# Side-chain swaps in a minibinder for a Eubacteriales glutaredoxin family protein

The target was a glutaredoxin family protein from Eubacteriales, possibly a single domain of it.

Target sequence: MKDITVYTSTTCSFCHMVKDYLDSKGLKYTEKNIAEDKEARMEMMKMGFTGVPVVIIGDEKILGYDKAKIDAALED

Starting 70-residue binder: SSEEEEIIDEVFERVYNKYFEAQEKLAEKLKDVLKKDNDEKAIKEINKELHELNKKRLDELEKEVKEKLQ

Backbone model:
């Protein structure tokens, strides 16, 4: 199983959609909330992202609720 | 540096909040597409708009941080 990390914020509709999708597939993930964790925020920005959610699956970094990219990264 | 990190945090919060409603509108638009017909072309366009929003925020953040550090 690939490791999954999701960068989120407290108020974020796209974040809820991503988490619901991952939950529906029975997948486990590490959640990093950038509203509560400045280090996570800086990590996200260093990767070139200024908004949430960002889904990290292996080497793939996926912005937003992009089901097609998420599915592809899980199968790769 | 600590001062540079505080400037980056301040600018990030301002820029993030400035574009928050625009991003939420994209999320609502996506929810509607998913409920209606899962139109893959519409989904791709919404994701493209989200990536453009991310780039716009990043460019603005970088410009403002650079100006404040001068």
């Amino acid at each position: 199983m690939k490791d999954i990390t999701v960068y989120t914020s407290t108020t974020c509709s796209f974040c809820h959609m991503v988490k619901d999708y991952l939950d529906s597939k029975g997948l486990k993930y590490t959640e990093k909330n950038i509203a509560e964790d400045k280090e996570a925020r800086m990590e996200m920005m260093k990767m070139g992202f200024t908004g949430v959610p960002v889904v990290i699956i292996g080497d793939e970094k996926i912005l937003g609720y992009d089901k097609a990219k998420i599915d592809a990264a899980l199968e790769d | 540096s600590s001062e540079e990190e505080e400037i980056i945090d301040e600018v990030f919060e301002r820029v993030y909040n400035k574009y928050f409603e625009a991003q939420e509108k994209l999320a609502e638009k996506l929810k509607d597409v998913l409920k209606k017909d899962n139109d893959e072309k519409a989904i791709k366009e919404i994701n493209k708009e989200l990536h453009e929003l991310n780039k716009k925020r990043l460019d603005e953040l970088e410009k403002e941080v650079k100006e404040k550090l001068q």

The site on the target ran from a helical patch around Arg41 and Met45, across the Thr50–Val52 loop, to Phe14, Met17 and the Leu63–Lys67 stretch. The binder faced it with two helices. All structures and binding changes described here were computed, not measured. Each mutant was compared with the parent sequence, meaning the best design up to that point.

## The helical patch and the Phe14 surface

F12Y pushed predicted binding neither up nor down. Binder Phe12, on helix 1, lay against target Ile34, Arg41, Met44, Met45 and Thr50. Tyrosine kept all but Met44 and hydrogen-bonded to the Thr50 backbone, while binder Arg57 lost its own bond there, apparently an even trade.

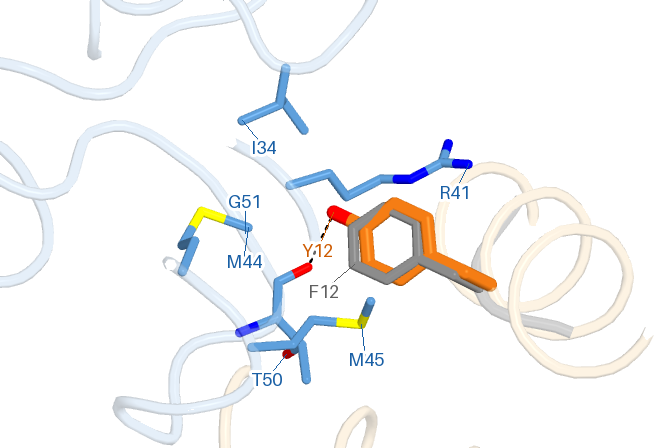
F12Y beside target Arg41, Met45 and Thr50, with the old side chain gray, the new one orange and target residues blue. The close-ups each come from a single predicted structure, whose polar contacts are dashed; the text follows the consensus of the predictions, so the two can differ.

A27D+N47V+L50I was evaluated, and the prediction was strongly unfavorable. Binder Ala27 (helix 1) and Leu50 (helix 2) had flanked target Phe14, and Asn47 had touched target Asp66. The mutant could not be placed reliably. A carboxylate against an aromatic ring may have been costly, although no swap was isolated.

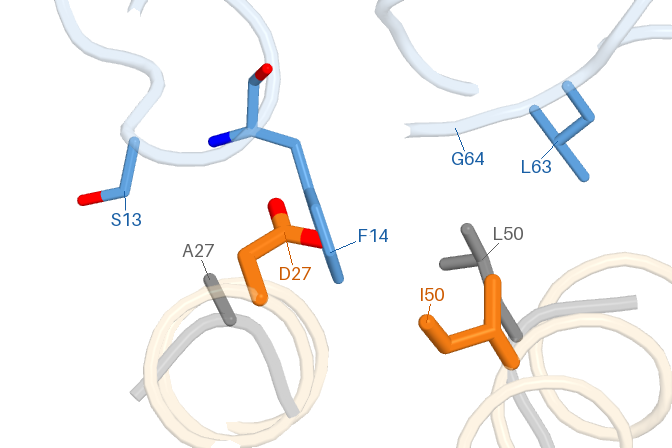
A27D and L50I near target Phe14 and Leu63, with the mutant laid onto the earlier design's pose.

The A27Y+L30D+L58D mutant was expected to be far less able to bind. Binder Ala27 and Leu30 had covered target Phe14, with Leu30 also reaching Met17 and Tyr65, while Leu58 on helix 2 met target Thr50. No dependable complex emerged. Crowding at position 27 and charges replacing leucines were plausible causes.

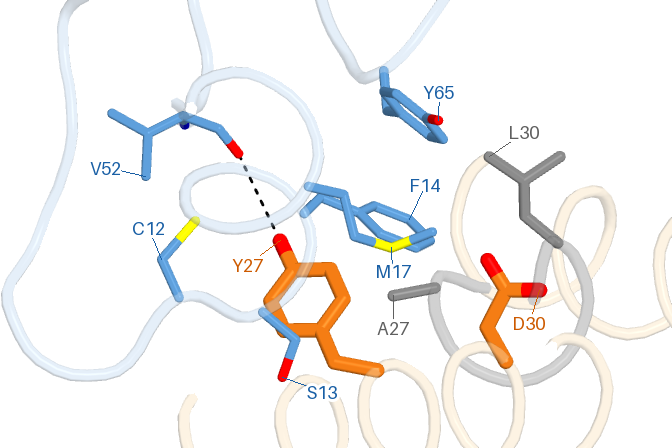
A27Y and L30D near target Phe14, Met17 and Tyr65.

With D9S+E13A, the parent sequence remained the better predicted binder. On helix 1, Asp9 had formed salt bridges with target Lys38 and Arg41, and Glu13 had grazed Arg41. Serine offered Arg41 only a hydrogen bond, and alanine made no lasting contact. Binder Glu6 picked up Lys38, but removing two acids from this basic patch probably mattered more.

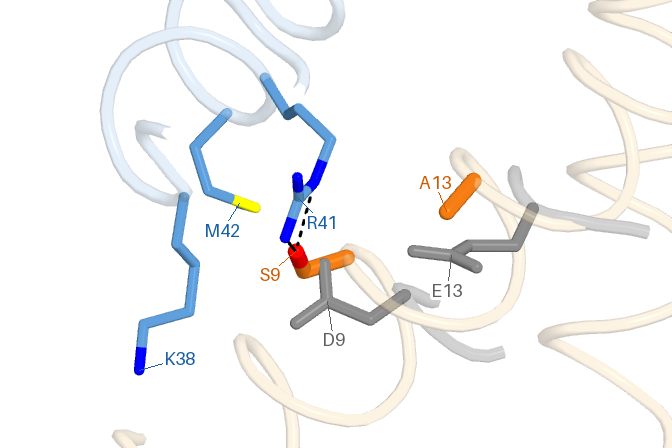
D9S and E13A beside target Lys38, Arg41 and Met42.

## The Thr50 loop and its surroundings

Against the target, N54T+R57F+L61V was predicted to perform far worse than the parent sequence. On helix 2, Asn54 had hydrogen-bonded to target Gly48 and Thr50, and Arg57 to Thr50, while Leu61 skimmed target Met45. The mutant's placement was uncertain, possibly because its new side chains could not sustain those bonds.

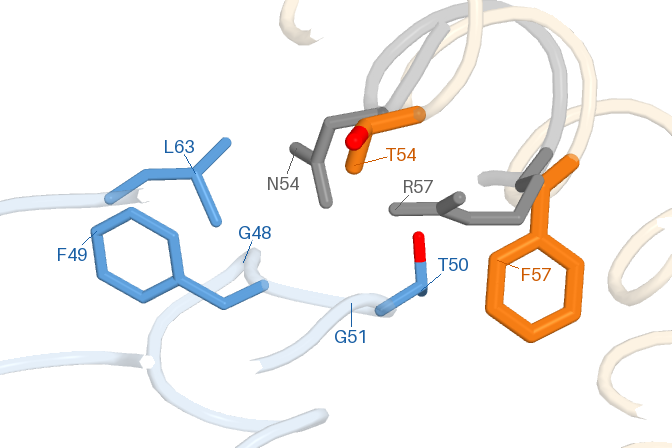
N54T and R57F beside target Gly48, Phe49 and Thr50.

Under F12Y+E13K+F20E, all on helix 1, computed affinity held steady. Binder Tyr12 gave up target Ile34 and Met44 but bonded to the Phe49 backbone. Lys13 rested against target Arg41 despite their like charges, and Glu20 largely lost phenylalanine's contact with target Thr11. A new bridge from binder Glu6 to target Lys38 may have compensated.

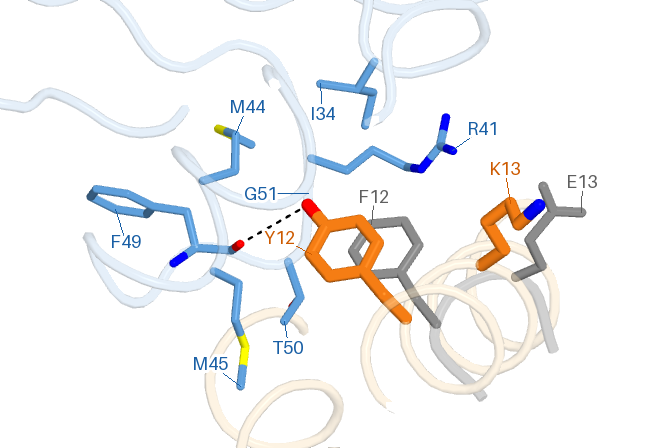
F12Y and E13K near target Arg41, Met45 and Phe49.

Q23I pushed predicted binding downward. Binder Gln23, midway along helix 1, had both leaned on target Phe14 and hydrogen-bonded to the Val52 backbone. Isoleucine kept only the nonpolar contact, and helix 2 lost contacts with target Leu63 and Gly48. The amide therefore seemed to help seat the binder.

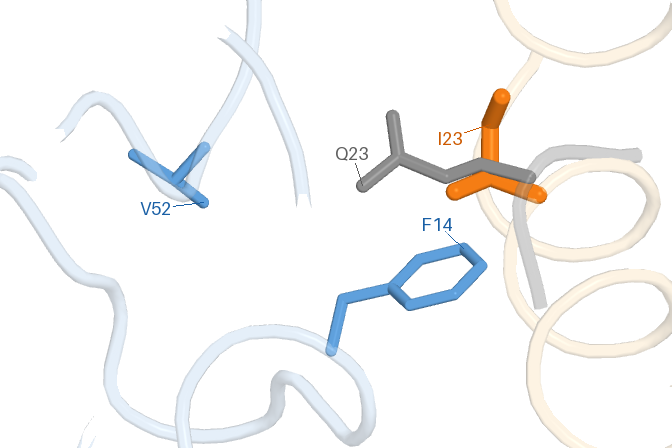
Q23I beside target Phe14 and Val52.

L58G was assessed, and the computed verdict was favorable. Leucine on helix 2 had pressed against target Thr50, which glycine scarcely reached. Binder Ala27 gained contact with target Ser13, and binder Ile46 with Phe14, suggesting that removing bulk let the helices settle differently. This mutant became the parent sequence.

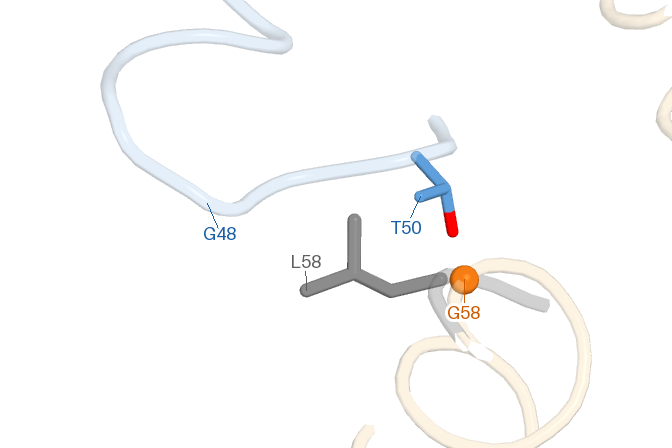
L58G beside target Gly48 and Thr50.

The L26I+N54F+L61Q mutant was expected to bind about as well as the parent sequence. Binder Ile26 kept leucine's contact with target Phe14, and Gln61 remained peripheral. Phe54 traded asparagine's side-chain hydrogen bonds for packing along target Thr50, Gly51 and Val52, which may have made up for them.

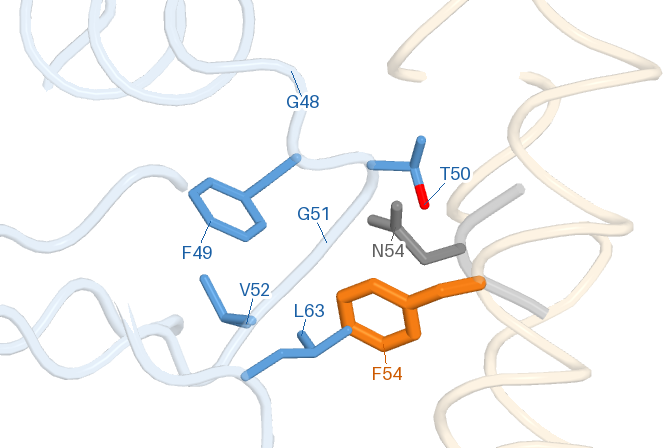
N54F beside target Thr50, Gly51, Val52 and Leu63.

With F12L+L61E, the parent sequence was the better predicted binder by a wide margin. Binder Phe12 had spanned the patch around target Met44 and Met45, whereas Leu61 had been marginal. No reliable pose was obtained. Loss of the ring was a likely cause, but the added charge could not be excluded.

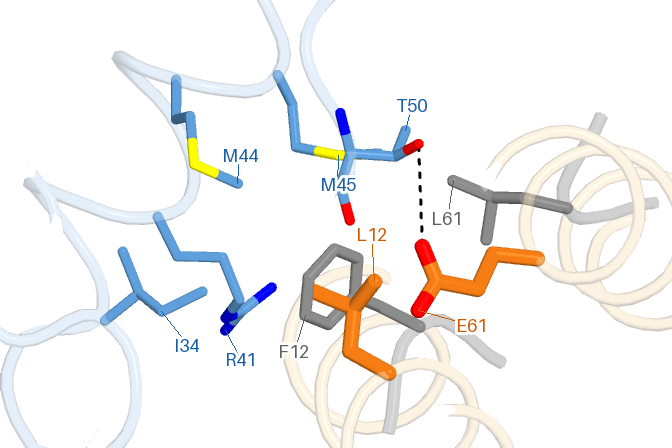
F12L and L61E near target Met44, Met45 and Thr50.

Y16F was modelled as performing on a par with the parent sequence. Binder Tyr16, on helix 1, had only brushed target Ser9 and the Thr50–Val52 loop. Phenylalanine settled on Val52, while a few contacts elsewhere lapsed. The hydroxyl appeared dispensable in this background.

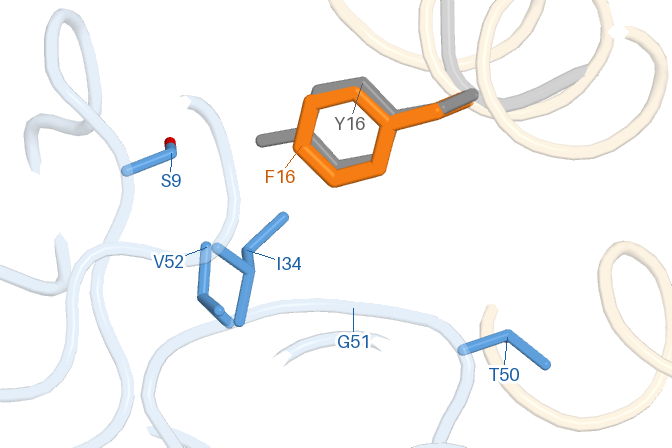
Y16F near target Ser9, Thr50 and Val52.

Under Q23Y+E24L+N54V, predicted affinity fell sharply. Binder Tyr23 touched target Cys12 and Phe14 but lacked glutamine's bond to Val52. Leu24 lost glutamate's bonds to target Ser13, and Val54 replaced asparagine's side-chain bonds with packing. Shedding so many polar links together probably outweighed the nonpolar gains.

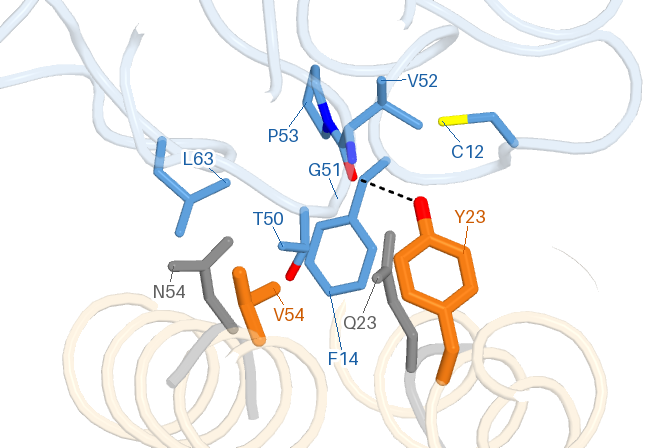
N54V and Q23Y near target Cys12, Phe14, Thr50 and Val52.

## The Tyr65 edge and the interface rim

L34E+N47H pushed predicted binding upward. Late in helix 1, glutamate kept leucine's packing on target Tyr65, added a hydrogen bond to it and formed a salt bridge with target Lys67. Binder His47 stayed against target Asp66 but lost asparagine's bond to the Tyr65 backbone. The charge pair offered a plausible explanation, and both swaps were carried forward.

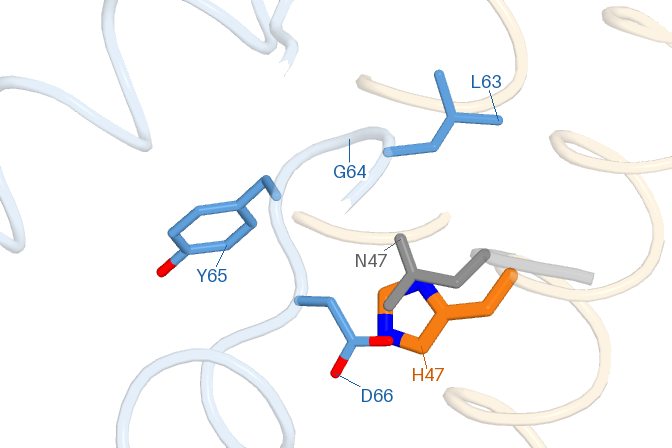
N47H beside target Tyr65 and Asp66.

K31H+E34K was evaluated, and the forecast was strongly unfavorable. Binder His31 lost lysine's contact with target Met17. Lys34 still bonded to target Tyr65 but put a positive charge near Lys67, and binder Leu30 came away from target Phe14 and Met17. Repulsion may have helped displace this end of helix 1.

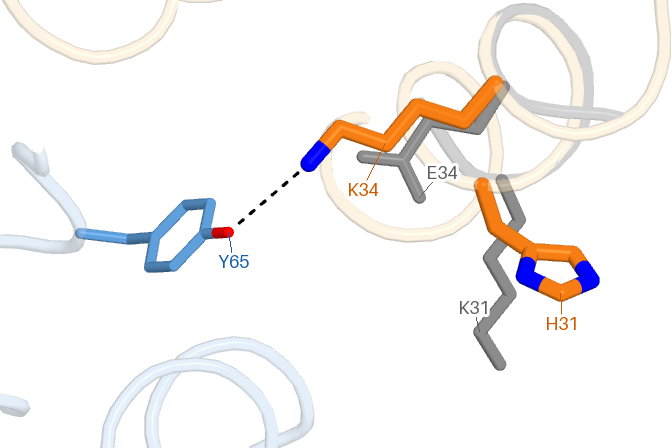
E34K and K31H near target Tyr65, with the old binder laid onto the new pose.

The E13W+L26R+L30M mutant was expected to be better able to bind. Binder Trp13 exchanged glutamate's salt bridge with target Arg41 for packing across Ile34, Ala35 and Arg41. Binder Arg26 and Met30 preserved the leucines' contacts around target Phe14. The broad indole surface may have supplied the gain, though it was not tested alone. All three swaps entered the parent sequence.

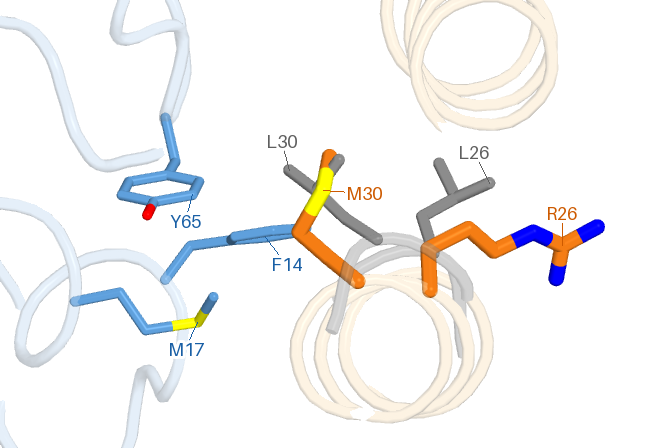
L30M and L26R beside target Phe14, Met17 and Tyr65.

With E6D+F12S+E34K, the parent sequence was predicted to remain far ahead. Binder Asp6 gained a salt bridge to target Lys38, which glutamate had hardly reached. However, Ser12 retained only target Met45 among phenylalanine's partners, and Lys34 lost the polar links to target Tyr65 and Lys67. Either loss could have dominated.

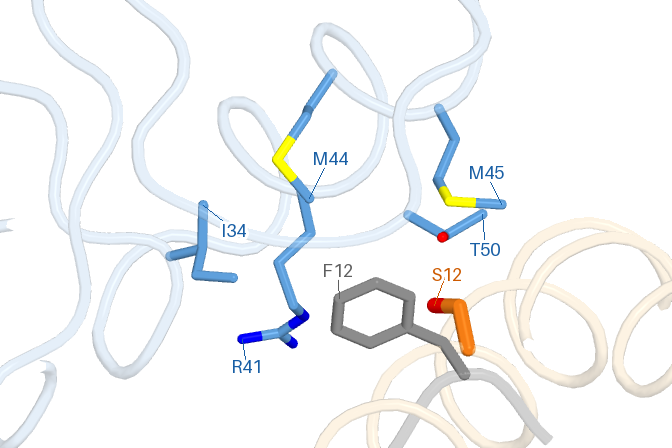
F12S beside target Ile34, Arg41, Met44, Met45 and Thr50.

E5H+N38H+R57E was computed to perform far worse than the parent sequence. Binder positions 5 (helix 1) and 38 (the connecting loop) made little target contact before or after. Glu57 lost arginine's packing and hydrogen bonds at target Thr50, making it the likeliest contributor.

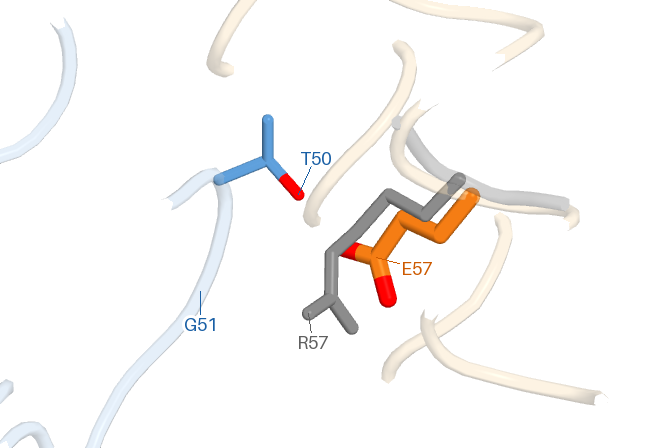
R57E beside target Thr50 and Gly51.

Under G58A, predicted affinity held steady, and glycine was retained. Both residues made only glancing contact with target Thr50. Given the earlier gain on removing leucine, small size seemed to matter more here than glycine itself.

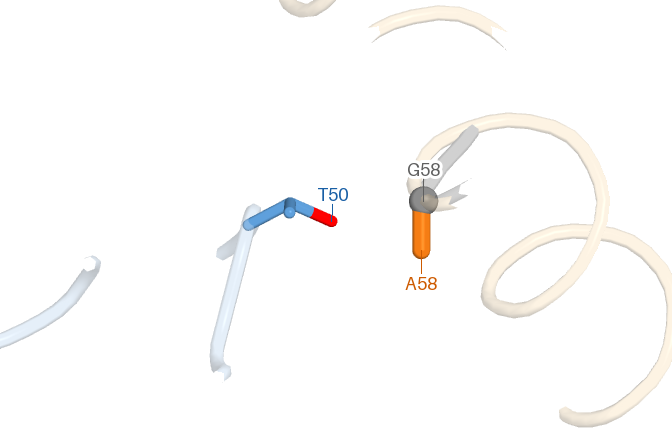
G58A beside target Thr50.

## The resulting interface

The best design carried E13W+L26R+L30M+L34E+N47H+L58G. It was predicted to bind far better than the starting design, and its interface was modelled with confidence.

Final sequence: SSEEEEIIDEVFWRVYNKYFEAQEKRAEKMKDVEKKDNDEKAIKEIHKELHELNKKRGDELEKEVKEKLQ

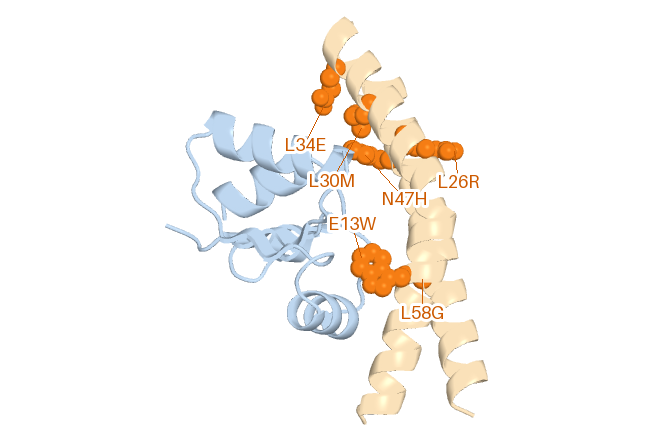
The final complex, with the target pale blue, the binder pale orange and side chains differing from the start as orange spheres.

Along binder helix 1, the predictions favored an aromatic ring at position 12 over target Met45 and its neighbors, with Asp9 and Trp13 beside target Arg41. They favored Gln23 bonding to the target's Val52 backbone, Glu24 at target Ser13, and an acid at position 34 facing target Tyr65 and Lys67. Target Phe14 appeared to suit a small residue at binder position 27 and nonpolar side chains at 30 and 50.

On helix 2, they favored Arg57 bonding to target Thr50 and glycine or alanine at position 58. Position 54 accepted asparagine or, in one combination, phenylalanine.

The predictions argued against removing the amide at position 23, shrinking position 12, placing acids against target Phe14, putting lysine opposite target Lys67, and replacing Arg57. Apart from the results at positions 23 and 58 and the tolerance of tyrosine at 12, these preferences were inferred from modelled contacts and combined swaps, so individual contributions remained uncertain.